How does a protein hold on to a surface where oily side chains lie among charged ones? That is the problem at this site on the FAD-binding PCMH-type domain of UDP-N-acetylenolpyruvoylglucosamine reductase from Rickettsia typhi. Its strands and a neighbouring helix offer hydrophobic groups to bury, but covering them also takes water away from polar groups, which then need new partners.

The target sequence is: KVGGNAEIFFKPFDSADLKSFLIQNNKKLPITTFGSGSNIIIRDGGIEGVVIKLGKNFNNIEFLDNHLIVGSSCLNYNLAKFCQANAISGFEFLVGIPGTIGGGVVMNAGAYGSAFQDIIVQIEALDFLGNFLTFTNKEIGFKYRGNNLPKDLILLKAIFKANKG

The binder, a nanobody of 119 residues, starts as: EVQLVESGGGLVQPGGSLRLSCAASGFIFILYPMSWVRQAPGKGLEWVATIYIDGSITDYVDSVKGRFTISRDNAKKSLYLQMNSLRAEDTAVYYCAKQDRNNPNDFSRGQGTLVTVSS

Every structure and binding outcome here is a computer prediction, not a measurement. Residues are numbered sequentially along each chain, not by an antibody scheme. Each step makes its mutations in the running best, the most favorable binder up to that point.

If I to K at position 53 and N to T at position 102 were adopted, would they be worth keeping?

Result: No, predicted binding declines sharply. Beforehand, I53 in CDR2 rests against target E124, while N102 in CDR3 touches target L133 and hydrogen-bonds to the backbone of target T134. Lysine beside glutamate sounds attractive, but the mutant cannot be placed reliably on the target, so contacts cannot tell us which mutation is responsible.

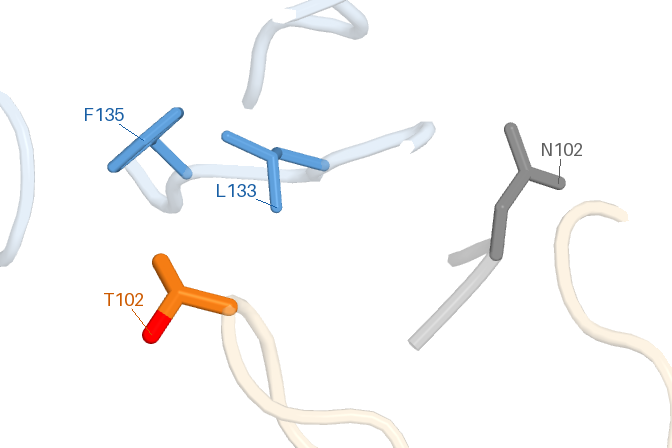
N to T at position 102 near target L133 and F135, with the old side chain gray, the new one orange and target residues blue. Dashes in these pictures mark polar contacts in a single prediction; the discussion ignores those that don't recur across predictions.

Would Y to N at position 52 and I to T at position 53 strengthen the binder's grip?

Result: Yes, the modelled grip strengthens, and this becomes the running best. N52 lies against target F132, as the tyrosine did. T53 keeps the contact with target E124, adds a hydrogen bond to it, and also reaches F132. Nearby, binder P33 meets F132, and binder D54 gains a salt bridge with target K157 while losing its hydrogen bond to target S15. A hydroxyl plausibly suits the glutamate better than bare hydrocarbon does, though neither mutation can take the credit alone.

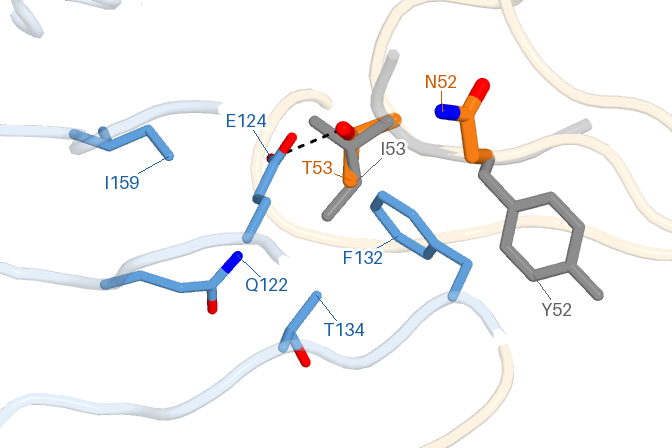
Y to N at position 52 and I to T at position 53, near target E124 and F132.

Does I to T at position 28 do anything to binding at all?

Result: Yes, it slightly strengthens predicted binding and is carried forward. In CDR1, I28 leans on target H67, whereas T28 only grazes target D65 and H67. The binder's framework residue K77 gains a salt bridge with D65. A smaller, polar residue may be more comfortable at this charged edge.

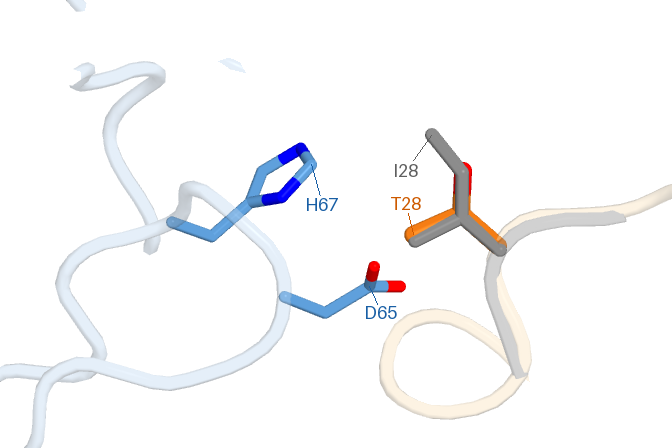
I to T at position 28, beside target D65 and H67.

If I to L at position 30 were adopted, would it be worth keeping?

Result: Not especially; computed binding barely changes, so I30 stays. Both side chains cover target H67 and I69, and leucine also reaches target L64. However, salt bridges from binder K77 to target D65 and from binder R101 to target E139 disappear, perhaps cancelling the benefit.

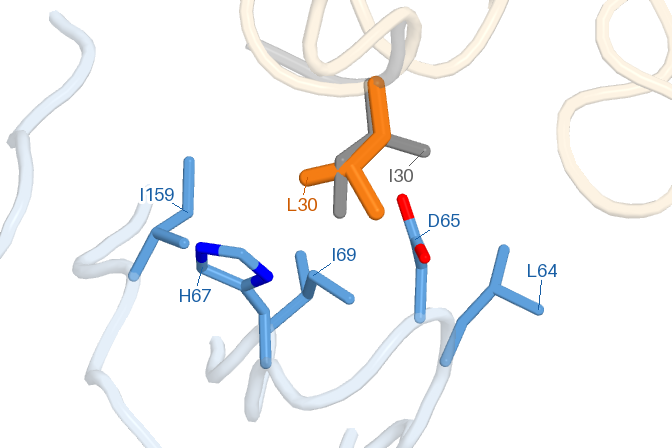
I to L at position 30, among target L64, H67 and I69.

Would I to L at position 30, together with D to W at position 59, tighten the grip?

Result: No, the predicted grip weakens. L30 again extends to target L64. In CDR2, D59 forms a salt bridge with target K19, and W59 exchanges it for packing against target K19 and F132. Since the leucine alone is neutral, tryptophan is the likely cause; its bulky ring may fit too poorly to repay the lost charge pair.

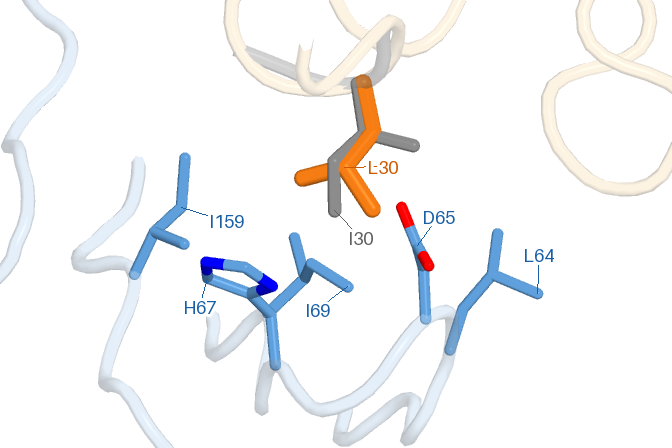
I to L at position 30, with target L64, D65, H67 and I69.

Do N to Y at position 52 and R to L at position 101 do anything to binding?

Result: Yes, they greatly weaken it in the prediction. R101 hydrogen-bonds to target T134 and pairs with target E139, while leucine, capable of neither, merely brushes them. Y52 still meets target F132, but binder P33 and T53 lose their packing on that ring. Either crowding by tyrosine or the change in CDR3 could contribute.

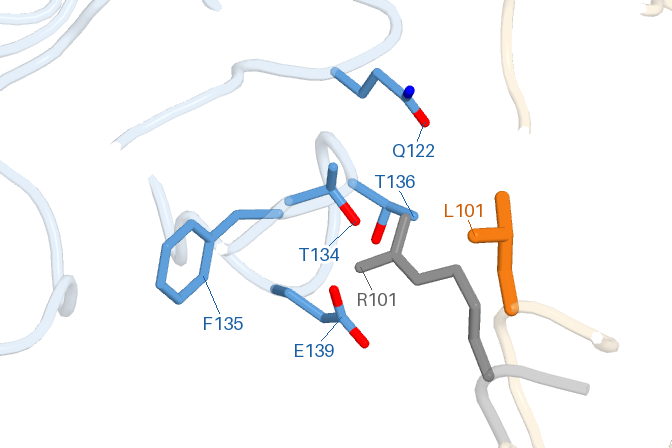
R to L at position 101, near target Q122, T134 and E139.

If I to Y at position 30 and D to G at position 59 were adopted, would they deserve to stay?

Result: No, expected binding falls steeply. Y30 touches more of the target than isoleucine does, adding L64 and D65 and hydrogen-bonding to H67 and the L64 backbone. G59 loses the salt bridge to target K19 and finds no lasting replacement. The cost could come from burying tyrosine's hydroxyl or from the flexible, empty glycine position.

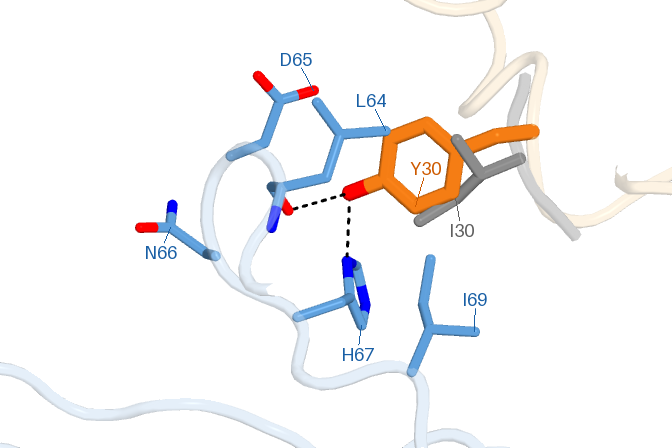
I to Y at position 30, against target L64, D65, H67 and I69.

Would L to S at position 31 strengthen the hold on the target?

Result: No, the modelled hold is far weaker. L31 in CDR1 nestles among target V121, Q122 and I159, with a backbone hydrogen bond to Q122. Serine preserves that bond but gives up the packing. Because this mutation stands alone, it strongly suggests that the patch needs hydrophobic cover.

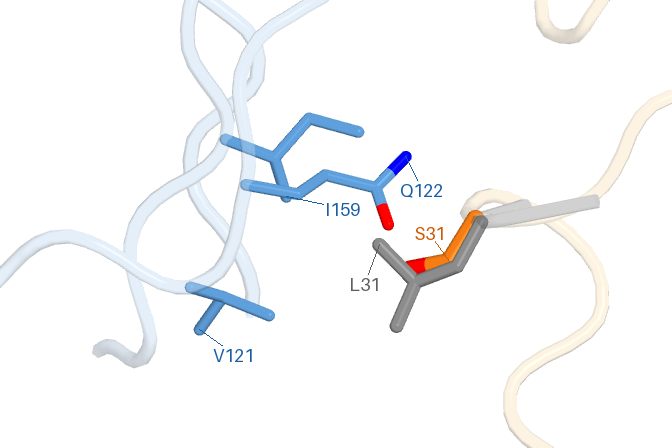
L to S at position 31, facing target V121, Q122 and I159.

Does D to Y at position 59 affect binding at all?

Result: Not really; it is predicted to be neutral, and D59 stays. In place of the salt bridge with target K19, tyrosine lies against target K19 and F132 and hydrogen-bonds to the target backbone at G130 and F132. Those bonds, absent with tryptophan, may be why this ring breaks even.

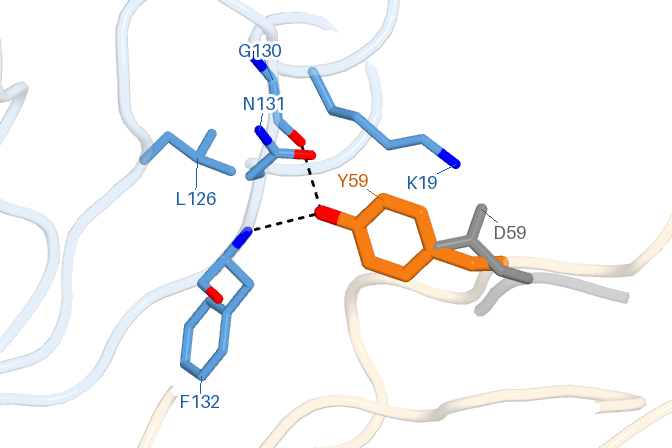
D to Y at position 59, near target K19, G130 and F132.

If S to T at position 56 were adopted, would it be worth keeping?

Result: Not especially; computed binding hardly moves, and the running best stands. Serine and threonine both just skim S15 and A16 on the target helix, so the added methyl group apparently finds little to bury.

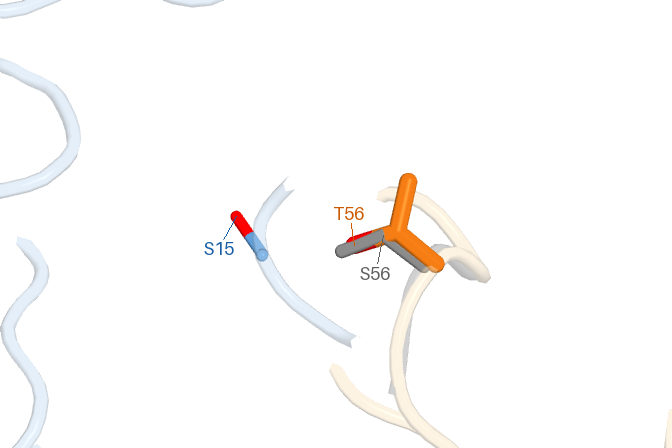
S to T at position 56, beside target S15.

Would L to Y at position 31 strengthen the grip?

Result: No, it weakens the predicted grip. Tyrosine retains the backbone hydrogen bond to target Q122 and the contacts with target V121 and I159. It adds a hydrogen bond to target H67 but no longer packs against Q122, and binder K77 loses its salt bridge. The loss is milder than with serine, suggesting that a ring supplies some cover but fits less well than leucine.

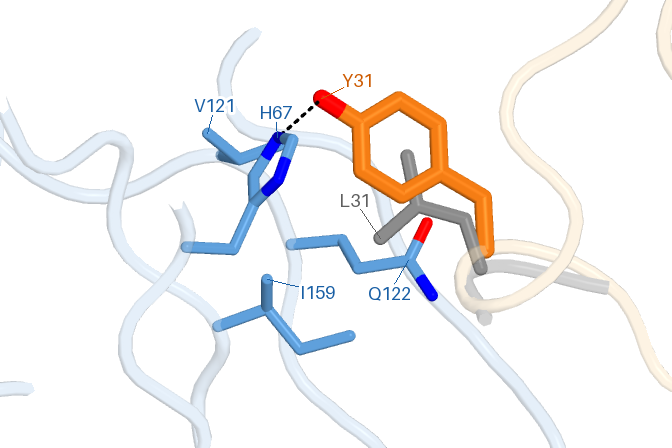
L to Y at position 31, among target H67, V121, Q122 and I159.

Do I to W at position 30 and L to V at position 31 make any difference to binding?

Result: Yes, predicted binding is much weaker. In the running best, I30 and L31 together cover target H67, I69, V121, Q122 and I159. The mutant yields no dependable arrangement on the target, so it is only conjecture that tryptophan is too large or valine too short.

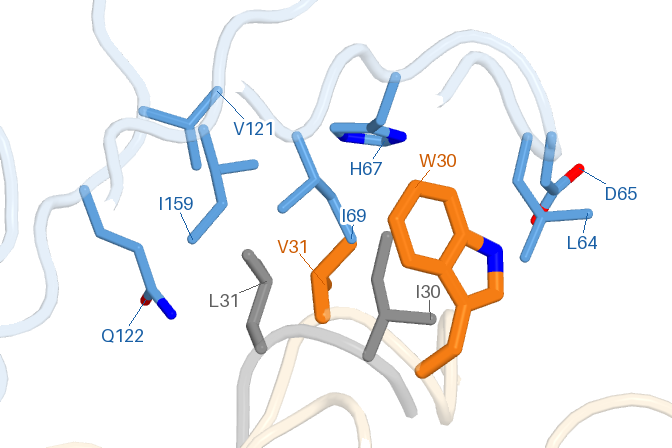
I to W at position 30 and L to V at position 31, near target H67, I69, V121 and I159.

If I to S at position 57 and D to Q at position 59 were adopted, would they be worth keeping?

Result: No, modelled binding drops a long way. I57 presses on target S15 and K19, whereas S57 offers just a hydrogen bond to K19. Q59 abandons the salt bridge with that lysine and scarcely reaches target N131. Lysine has a hydrocarbon stem and a charged tip, and losing both packing and charge pairing may be too much.

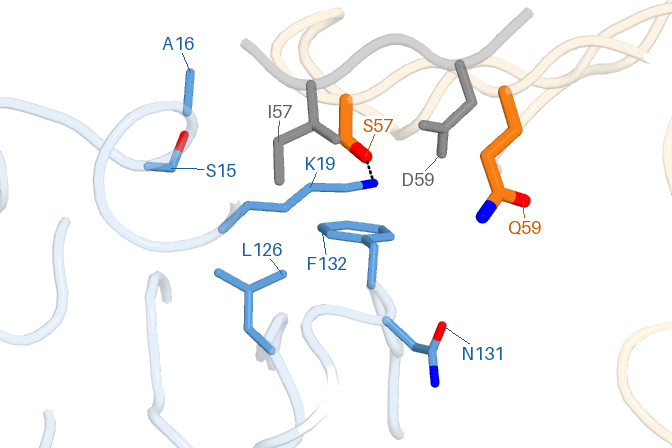
I to S at position 57 and D to Q at position 59, near target S15, K19 and N131.

Would S to Y at position 56 firm up the grip?

Result: Yes, the predicted grip is slightly stronger, and Y56 joins the running best. Like serine, the tyrosine makes only glancing contact with target S15 and A16 here, so the contacts do not explain the gain.

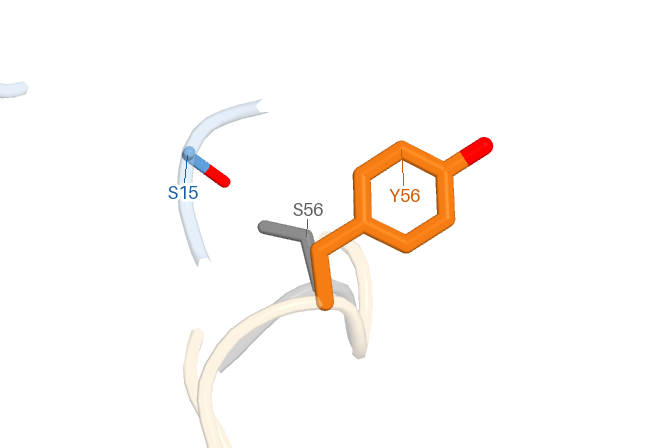
S to Y at position 56, beside target S15.

Do I to F at position 30 and R to N at position 101 do anything to binding?

Result: Yes, they slightly strengthen computed binding, and both are carried forward. F30 spreads over target L64 and D65 as well as H67 and I69. N101 makes no stable contact, surrendering arginine's hydrogen bonds to target Q122 and T134 and its salt bridge with target E139. Broader packing may offset that loss, but the two effects are not separated. Arginine, at least, appears dispensable in this setting.

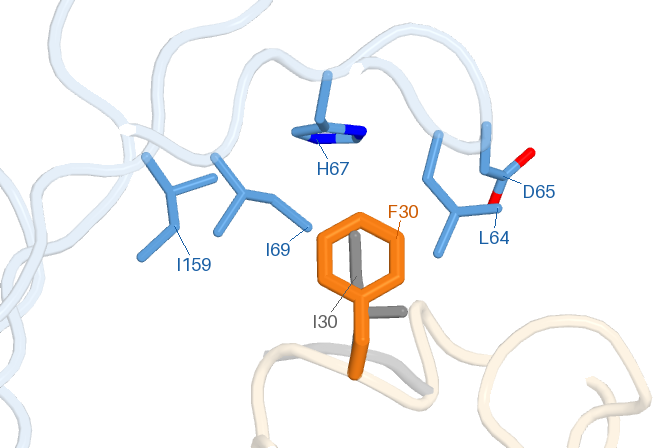
I to F at position 30, against target L64, D65, H67 and I69.

If Y to S at position 56 and I to L at position 57 were adopted, would they earn their place?

Result: Not especially; expected binding barely changes, and neither is kept. In the current running best, Y56 rests on target D14, a contact serine loses. L57 holds target S15 and K19 as isoleucine does, trading target L126 for A16 and F132. Another branched hydrocarbon seems able to do the same job.

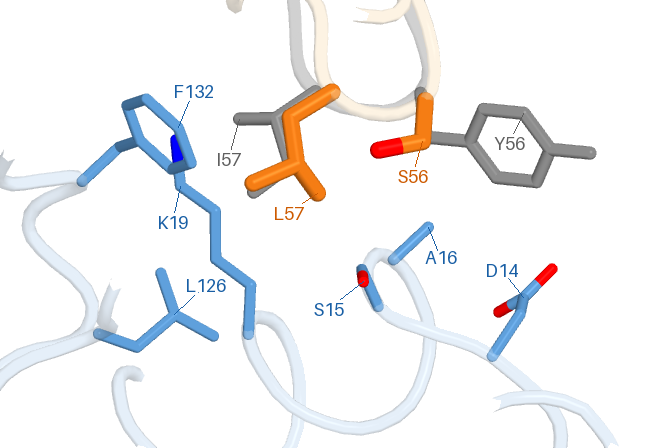
Y to S at position 56 and I to L at position 57, near target D14, S15, K19 and F132.

Would N to I at position 52 and I to Q at position 57 strengthen the hold?

Result: No, the predicted hold is far weaker. I52 touches target F132 just as asparagine does. Q57 hydrogen-bonds to target S15 and K19 but leaves target L126. As with serine at 57, new polar bonds may not replace hydrophobic burial, though a second mutation clouds both comparisons.

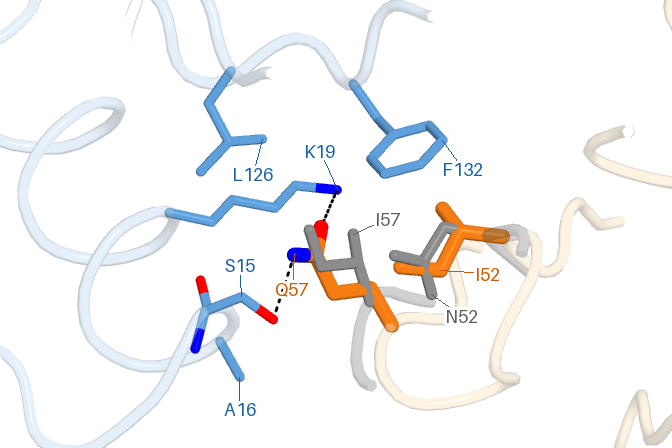
N to I at position 52 and I to Q at position 57, near target S15, K19, L126 and F132.

Does Y to S at position 56, on its own, do anything to binding?

Result: Not really; the prediction is neutral, and Y56 stays. Serine loses the contact with target D14, while binder D59 regains its salt bridge with target K19 and binder D54 no longer sits near the like charge of target E124. These shifts may balance, and tyrosine's earlier advantage looks marginal.

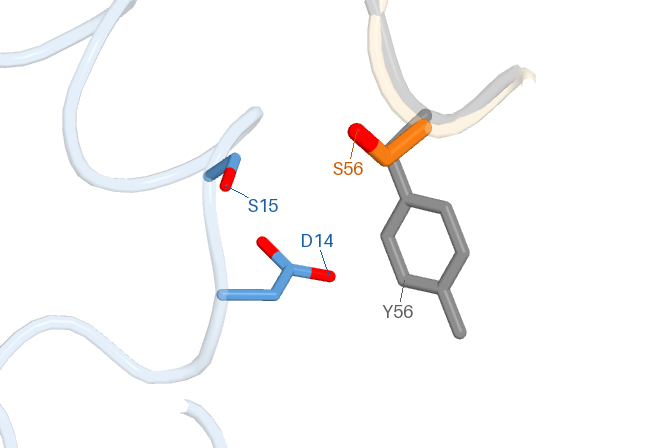
Y to S at position 56, beside target D14 and S15.

The best design overall is: EVQLVESGGGLVQPGGSLRLSCAASGFTFFLYPMSWVRQAPGKGLEWVATINTDGYITDYVDSVKGRFTISRDNAKKSLYLQMNSLRAEDTAVYYCAKQDNNNPNDFSRGQGTLVTVSS

It carries T28, F30, N52, T53, Y56 and N101. Its modelled interface is confident, and it is predicted to bind far better than the starting nanobody.

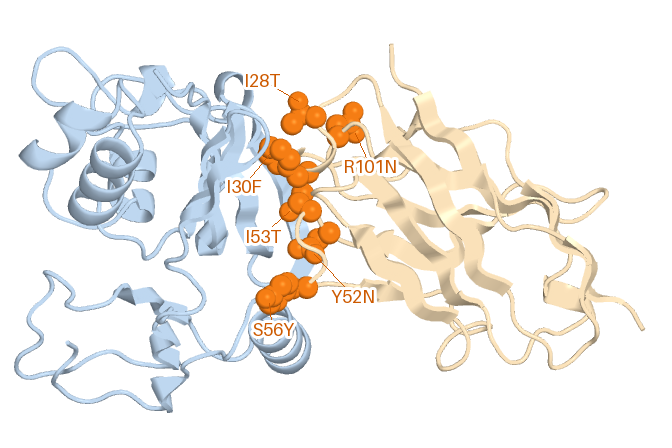
The whole final complex, with the target pale blue, the binder pale orange and side chains that differ from the start as orange spheres.

What, then, does this target want from a binder? In CDR1, the predictions favor leucine at 31, against target Q122 and I159, and a hydrophobic residue at 30 over target H67 and I69, with phenylalanine in the best combination. In CDR2, they favor N52 and T53 together, packing around target F132 and offering a hydroxyl to target E124. Binder D54 pairs with target K157, and isoleucine or leucine at 57 covers the target helix. In CDR3, N102 keeps its hydrogen bond to the backbone of target T134.

The edges allow more freedom: threonine is slightly preferred at binder position 28, position 56 matters little, and 59 accepts aspartate or tyrosine. The predictions argue against serine or tyrosine at 31 and tryptophan at 59. Less certainly, because those mutations come in pairs, they disfavor polar residues at 57 and larger hydrophobic ones at 52. On this surface, extra hydrogen bonds alone are no assurance of better predicted binding.